Substitutions in a minibinder against an SGNH/GDSL hydrolase family protein

The starting design is a helical minibinder of 66 residues that sits against strands and loops of its target, an SGNH/GDSL hydrolase family protein from Pseudomonadota. All structures and outcomes described here are computed predictions, not experimental measurements.

Target sequence: MPMKRVVALLAILAATPAEAVDYRWVVGTGQGSVEASIRNNSGGNFIIFCGSGTDELRSGIILEGVADTAPKQKPLDVQVVVDGKSFPFSVTGGYGPTEARGARFTLQNLAEALLASRAADFTIEYPSLDKSERYSLLNVRDALKEKKGTIVTPCL

Starting design: SVPEELSRLLRQVRDDPDLMEAYWRFKREKPATDPEFARLLKNDDPADRLIFLRGALEVEAARRAQ

Co-folded model of the target and the binder:
């Protein structure tokens, strides 16, 4: 009895999703910008980007996956939902620039919510498509926290 | 000069949402099929950035001419 319980406990621990390592926030730099991104297990990819110089491309989001099923030339409303709070963006062809003041504030508030969250994941909702995507928050603090090579302050 | 031209083109893209969309599409797609642009993607040297940015604008110009 004790040995079968120990094996079962070890099997449960060994069965924990190894895919959590494959679906963690990553940071990329180059071409004068910083990107933080997260993939999911359904072909989705969510990217936050920000330019780092005075003439650089400022900020925005990129969506791949469900967003690719919408007409590329029409604005698509999306809601990024973190801990029950919704952050709206308008995305065309997968790109949601946040140069307008209100959109920039929304991106800043989203980044703060991602950093503050204790949840395991968040969602992106596509109301007009009746679809949603789920994304991990694994490694999000390291990807977004203030330090050289991240997109949070001075970028956002 | 290279820095001046780079700054000029970056402002052009920054100020035009259609060019911004085209630039990000190029940045995502071109390196997947072209090893030289894959190398340039990770590079902050101004001359290499200018090559990358001109590539993106050339693809968009060709698309608009169709």
């Amino acid at each position: 009895m004790p040995m079968k319980r120990v094996v079962a406990l070890l099997a449960i621990l060994a069965a924990t999703p190894a895919e959590a390592v494959d679906y963690r926030w990553v940071v990329g730099t180059g071409q004068g910008s910083v990107e933080a991104s997260i993939r999911n297990n359904s072909g989705g990819n969510f990217i936050i980007f920000c330019g780092s110089g005075t003439d650089e491309l400022r900020s925005g989001i990129i969506l791949e996956g469900v967003a690719d099923t919408a007409p590329k030339q029409k604005p698509l409303d999306v809601q990024v939902v973190v801990d029950g709070k919704s952050f709206p963006f308008s995305v065309t062809g997968g790109y949601g620039p946040t140069e307008a003041r209100g959109a920039r504030f929304t991106l800043q508030n989203l980044a703060e919510a991602l950093l503050a969250s204790r949840a395991a994941d968040f969602t992106i909702e596509y109301p007009s498509l009746d679809k949603s995507e789920r994304y991990s928050l694994l490694n999000v603090r390291d990807a977004l926290k203030e330090k050289k090579g991240t997109i949070v302050t001075p970028c956002l | 000069s290279v820095p001046e031209e780079l700054s000029r083109l970056l402002r052009q893209v920054r100020d035009d949402p259609d060019l911004m969309e085209a630039y990000w599409r190029f940045k995502r797609e071109k390196p997947a099929t072209d090893p030289e642009f894959a190398r340039l993607l990770k590079n902050d040297d101004p001359a290499d950035r200018l090559i990358f940015l001109r590539g993106a604008l050339e693809v968009e110009a060709a698309r608009r001419a169709q």

The binder's second helix lies across the strands. Its Met20 rests on target Phe49 and Leu57, Tyr23 on target Leu57, and Trp24 on target Glu35, Phe49 and Ile62, while Lys27 and Arg28 form salt bridges with target Glu35 and Glu64, respectively. From the first helix, Ser7 and Arg11 engage target Asp55. Binder Leu40, Asn43, Asp44, Arg49 and Phe52 gather around the target loop that carries Gln31.

The starting design serves as the current lead until a variant outranks it. Val13Trp enlarges a first-helix residue that only grazes target Leu57. Predicted affinity declines relative to the current lead. The variant cannot be placed reliably on the target, so its contacts are unknown, but the indole may be too large for this site.

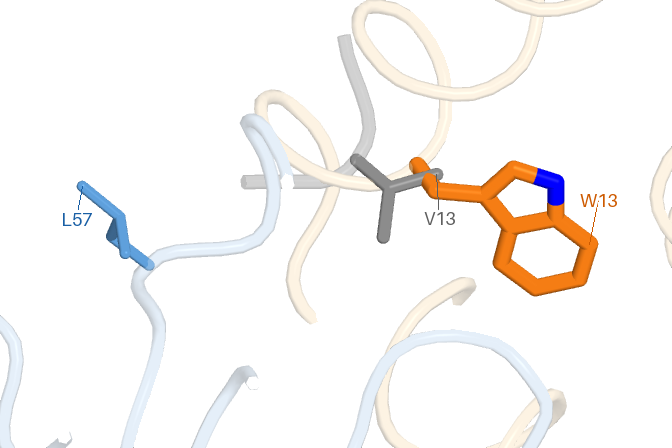
Val13Trp is shown near target Leu57, with the old side chain in gray, the new one in orange and the target in blue. The close-ups each come from a single predicted structure, whose polar contacts are dashed; the text goes by what most predictions agree on, which may be fewer bonds.

Tyr23Glu/Arg49Glu replaces the tyrosine on target Leu57 and a fourth-helix arginine that lies against target Gln31, hydrogen-bonds to its backbone and pairs with target Glu56. So edited, the binder is predicted to bind less strongly. No dependable pose emerges. Carboxylates would plausibly suit neither a hydrophobic leucine nor an acidic loop, though the two effects cannot be separated here.

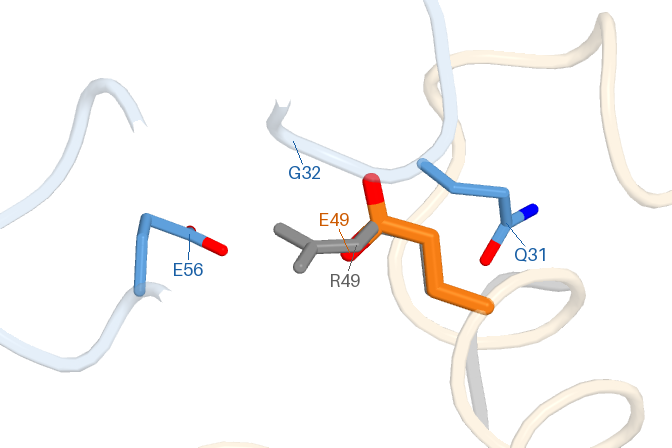
Arg49Glu is shown with target Gln31, Gly32 and Glu56, the variant overlaid on the earlier pose.

Tyr23Phe/Leu41Ala removes the hydroxyl from the ring on target Leu57 and shortens a third-helix leucine that brushes target Gly30 and Gln31. With this pair, the target is expected to be held more tightly, and the variant becomes the current lead. Phe23 keeps the contact with target Leu57, and Ala41 lightly meets target Thr29, Gly30 and Gln31. Binder Arg14 gains a salt bridge to target Asp55 and lies against target Arg58 despite their like charges. A less polar ring or a smaller residue beside the loop could help, but neither is tested alone.

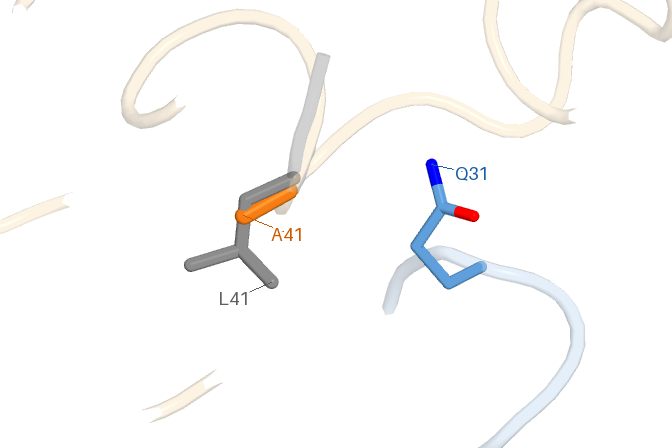
Leu41Ala is shown beside target Gln31.

Phe23Trp enlarges the ring resting on target Leu57. The substitution appears to impair modelled binding. The binder's placement becomes uncertain, which suggests that the space accommodates a phenyl ring better than an indole.

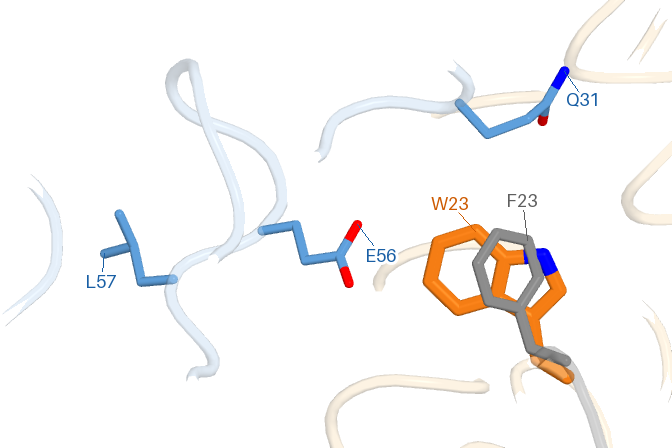
Phe23Trp is shown with target Gln31, Glu56 and Leu57.

Leu10Lys/Arg49Gln alters a first-helix leucine that contacts target Asp55, along with the arginine linking target Gln31 and Glu56. Under these substitutions, the predicted interface becomes weaker. There is no reliable pose to inspect. Glutamine cannot form the arginine's salt bridge, a plausible cost, but losing the hydrophobic leucine may also contribute.

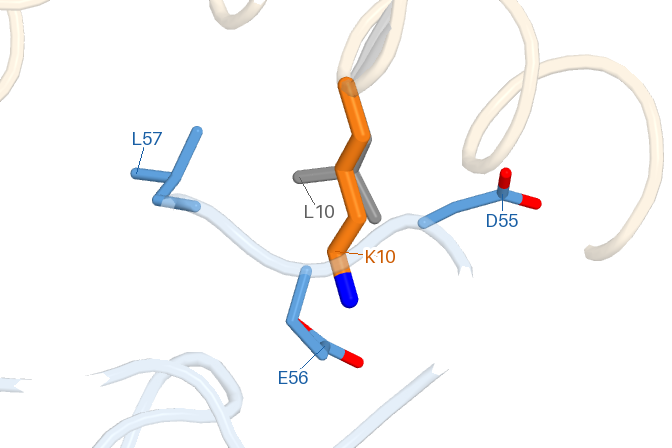
Leu10Lys is shown with target Asp55, Glu56 and Leu57, the variant overlaid on the earlier pose.

Asp18Gln neutralizes a second-helix residue that has no consistent contact with the target. Predicted binding improves, and the substitution is carried forward. Gln18 lies against target Lys72 and binder Pro17 reaches target Thr92, while binder Ser7, Leu10 and Arg11 lose contacts with target Asp55. Binder Glu21 now sits close to the like charges of target Glu64 and Asp68. The binder seems to shift, and the new packing at the start of the second helix may outweigh these costs.

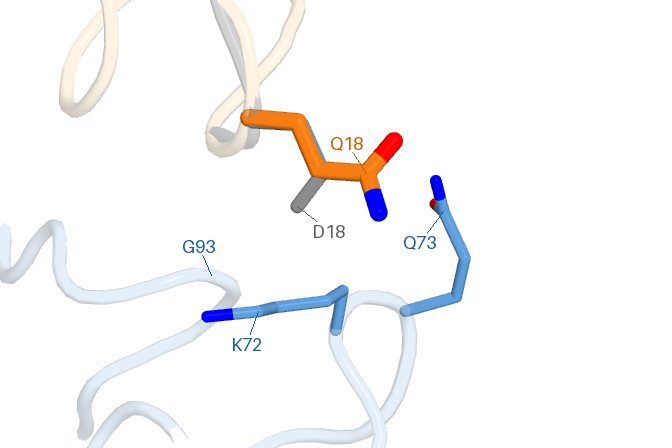
Asp18Gln is shown with target Lys72, Gln73 and Gly93, the previous binder overlaid on the new pose.

Lys27Tyr replaces a second-helix lysine that leans on target Gln31 and forms a salt bridge with target Glu35. Computed affinity falls far below that of the current lead. The variant has no trustworthy pose. Tyrosine cannot supply the positive charge, and its rigid ring probably fits poorly where a flexible chain lay.

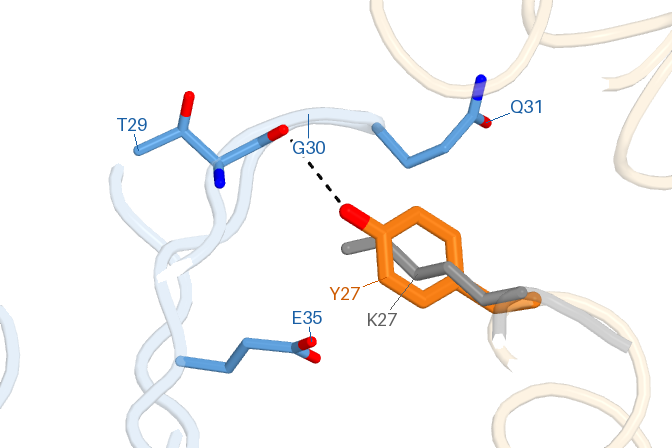
Lys27Tyr is shown with target Thr29, Gly30, Gln31 and Glu35.

Met20Val shortens the side chain that spans target Phe49, Leu57 and Tyr95. With this change, the binder is expected to bind less strongly. Val20 retains only target Tyr95, and binder Leu10 leaves target Leu57. Binder Lys27 loses its contact with target Gln31 and binder Arg49 its bridge to target Asp55, although the first helix gains polar contacts with target Thr54 and Asp55. Valine apparently lacks the reach to cover this hydrophobic patch.

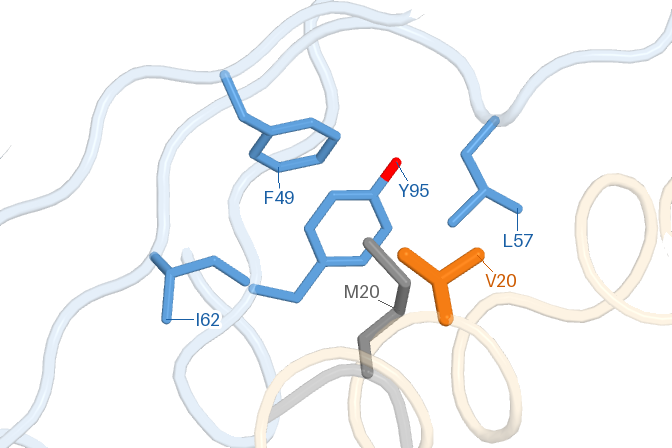
Met20Val is shown with target Phe49, Leu57, Ile62 and Tyr95.

Phe52Tyr adds a hydroxyl to the fourth-helix ring that sits against target Gln31. Should it be adopted, the target is predicted to be held far more weakly. Tyr52 still meets target Gln31, but binder Lys27 no longer does. Binder Arg49 switches from target Asp55 to Glu56, and binder Ser7 regains its hydrogen bond to target Asp55. These modest shifts do not explain so large a loss, though the hydroxyl may be costly to bury.

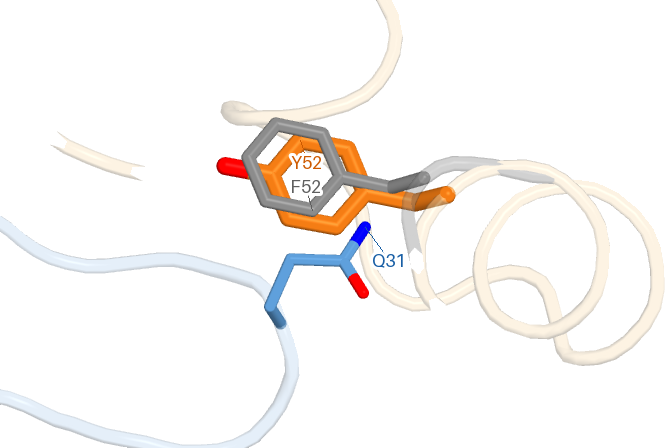
Phe52Tyr is shown beside target Gln31.

Ala41Phe puts a ring in place of the methyl group that skims target Thr29, Gly30 and Gln31. It appears to impair predicted binding severely. The complex cannot be modelled with confidence, perhaps because a bulky, rigid ring crowds the loop that neighboring binder residues hold by hydrogen bonds.

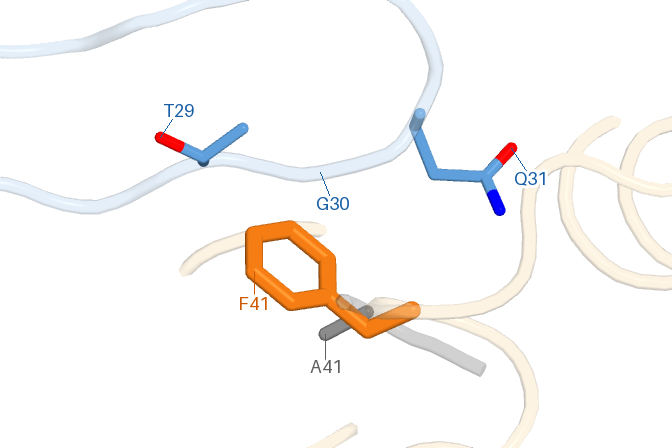
Ala41Phe is shown with target Thr29, Gly30 and Gln31.

Arg49Glu, now made alone, reverses the charge of a residue that holds target Gln31 and, in the current lead, pairs with target Asp55. The computed interface becomes much weaker. No reliable placement is found. Glutamate is likely repelled by the acidic loop, and its side chain cannot donate a hydrogen bond to the target backbone.

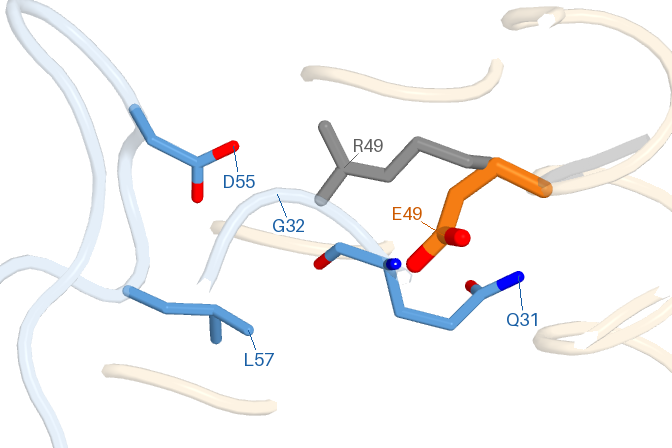
Arg49Glu is shown with target Gln31, Gly32, Asp55 and Leu57, the variant overlaid on the earlier pose.

Arg49Pro exchanges the same arginine, with its links to target Gln31 and Asp55, for an uncharged cyclic residue. Predicted binding worsens sharply. The pose is again uncertain. Proline offers neither the charge nor the reach of arginine, and it may also distort the fourth helix.

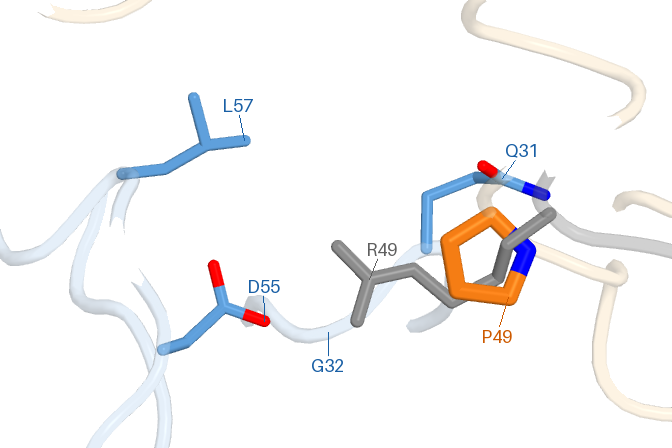
Arg49Pro is shown with target Gln31, Gly32, Asp55 and Leu57, the variant overlaid on the earlier pose.

Phe23Ile trades the ring on target Leu57 for a branched aliphatic side chain. Expected affinity drops steeply from that of the current lead. The variant lacks a well-defined pose. Together with the tryptophan result, this suggests that hydrophobicity alone is insufficient and that the site prefers the size and flatness of a single ring.

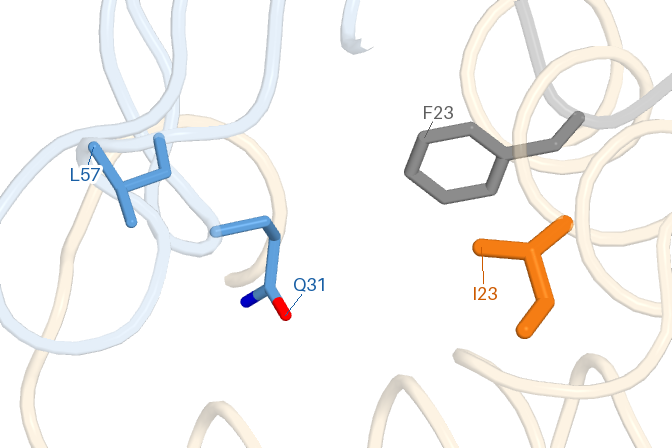
Phe23Ile is shown with target Gln31 and Leu57.

Glu21Thr places a small, neutral residue in the second helix where glutamate lies near target Glu64 and Asp68. The edited binder is predicted to bind far more strongly and becomes the current lead. Thr21 nestles against target Ile62, Gly94 and Tyr95 and hydrogen-bonds to the backbone of target Gly93. The gain probably combines relief of charge repulsion with a close fit, since threonine offers both a methyl group for packing and a hydroxyl for bonding.

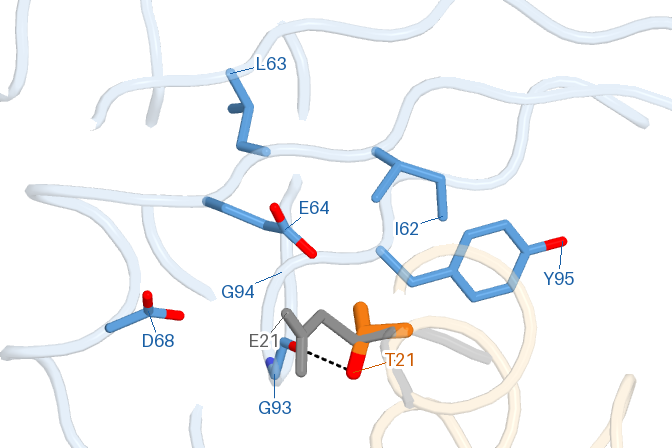
Glu21Thr is shown with target Ile62, Leu63, Glu64, Asp68, Gly93, Gly94 and Tyr95.

Arg11Tyr replaces a first-helix arginine that now lies along target Glu56 and forms a salt bridge with it. The target is expected to be held about equally tightly, and the current lead keeps its arginine. Tyr11 still contacts target Glu56, but the salt bridge is gone, as is the one from binder Arg14. These charge pairs seem to contribute little, possibly because water competes for them.

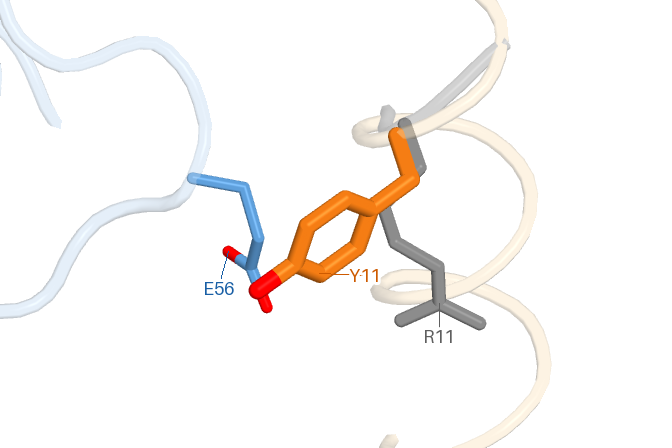
Arg11Tyr is shown beside target Glu56.

Pro17Glu/Ala41Gly changes the second-helix proline resting on target Thr92 and Tyr95 and the alanine at the edge of target Thr29, Gly30 and Gln31. The pair appears to impair modelled binding greatly. Both new residues keep the same neighbors, but binder Asn43 loses a hydrogen bond to target Gln31 and binder Arg14 its bridge to target Glu56. Glycine may loosen the third helix, or glutamate may suit the proline's site poorly; the variant does not distinguish between these explanations.

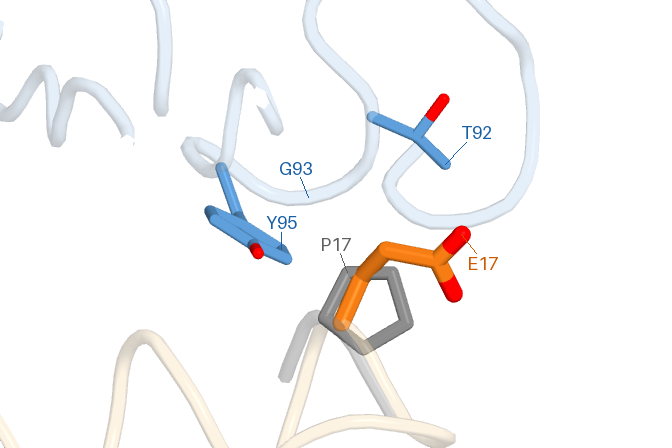
Pro17Glu is shown with target Thr92, Gly93 and Tyr95.

Arg49Lys keeps the positive charge of the residue that bonds to the backbone of target Gln31 and pairs with target Asp55. Computed binding worsens. Lys49 still touches target Gln31 and now pairs with target Glu56, but it lacks the backbone hydrogen bond. Binder Lys27 gains hydrogen bonds to target Gly30 and Ser33, while binder Arg11 loses its packing against target Glu56. Charge alone seems insufficient, probably because arginine's broad guanidinium group can engage both target loops at once.

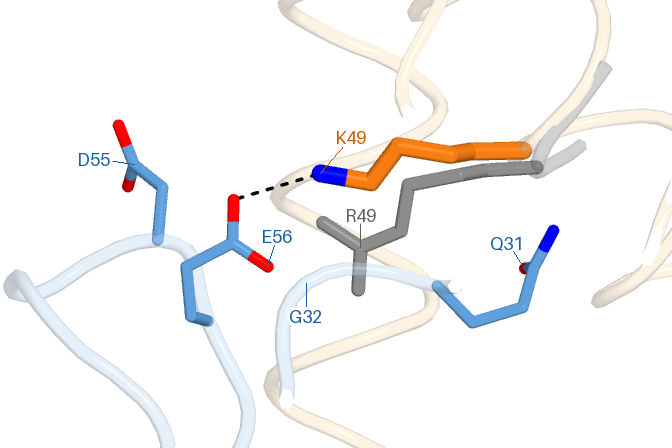
Arg49Lys is shown with target Gln31, Gly32, Asp55 and Glu56.

The best design of the series carries Asp18Gln/Glu21Thr/Tyr23Phe/Leu41Ala. It ranks far above the starting design in predicted binding, and its interface is modelled with confidence.

Final design: SVPEELSRLLRQVRDDPQLMTAFWRFKREKPATDPEFARLAKNDDPADRLIFLRGALEVEAARRAQ

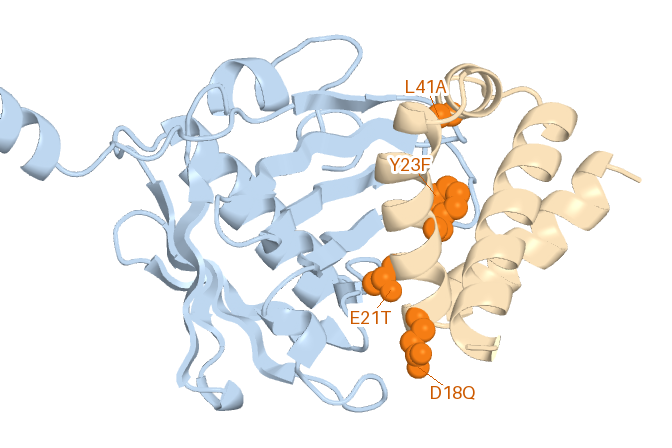
The final complex is shown with the target in pale blue, the binder in pale orange and the side chains that differ from the start as orange spheres.

Against this target, the predictions favor a hydrophobic face on the binder's second helix, with a long Met20 across target Phe49, Leu57 and Tyr95 and a single aromatic ring at position 23 on target Leu57. Binder Trp24 extends this face over target Ile47, Phe49 and Ile62, although it is never varied. Alongside, they favor neutral residues over acidic ones: glutamine at binder position 18 and, above all, threonine at 21. Positive charge is preferred where binder Lys27 meets target Glu35, whereas it appears dispensable at binder position 11.

The other anchor is the target's Gln31 loop, which receives hydrogen bonds from binder Leu40, Asn43 and Asp44. Around it, the predictions favor arginine at binder position 49, phenylalanine rather than tyrosine at 52, and alanine rather than a bulky ring at 41. They argue against acidic side chains facing target Asp55, Glu56, Glu64 or Asp68, tryptophan at binder positions 13 and 23, and the beta-branched replacements valine at 20 and isoleucine at 23.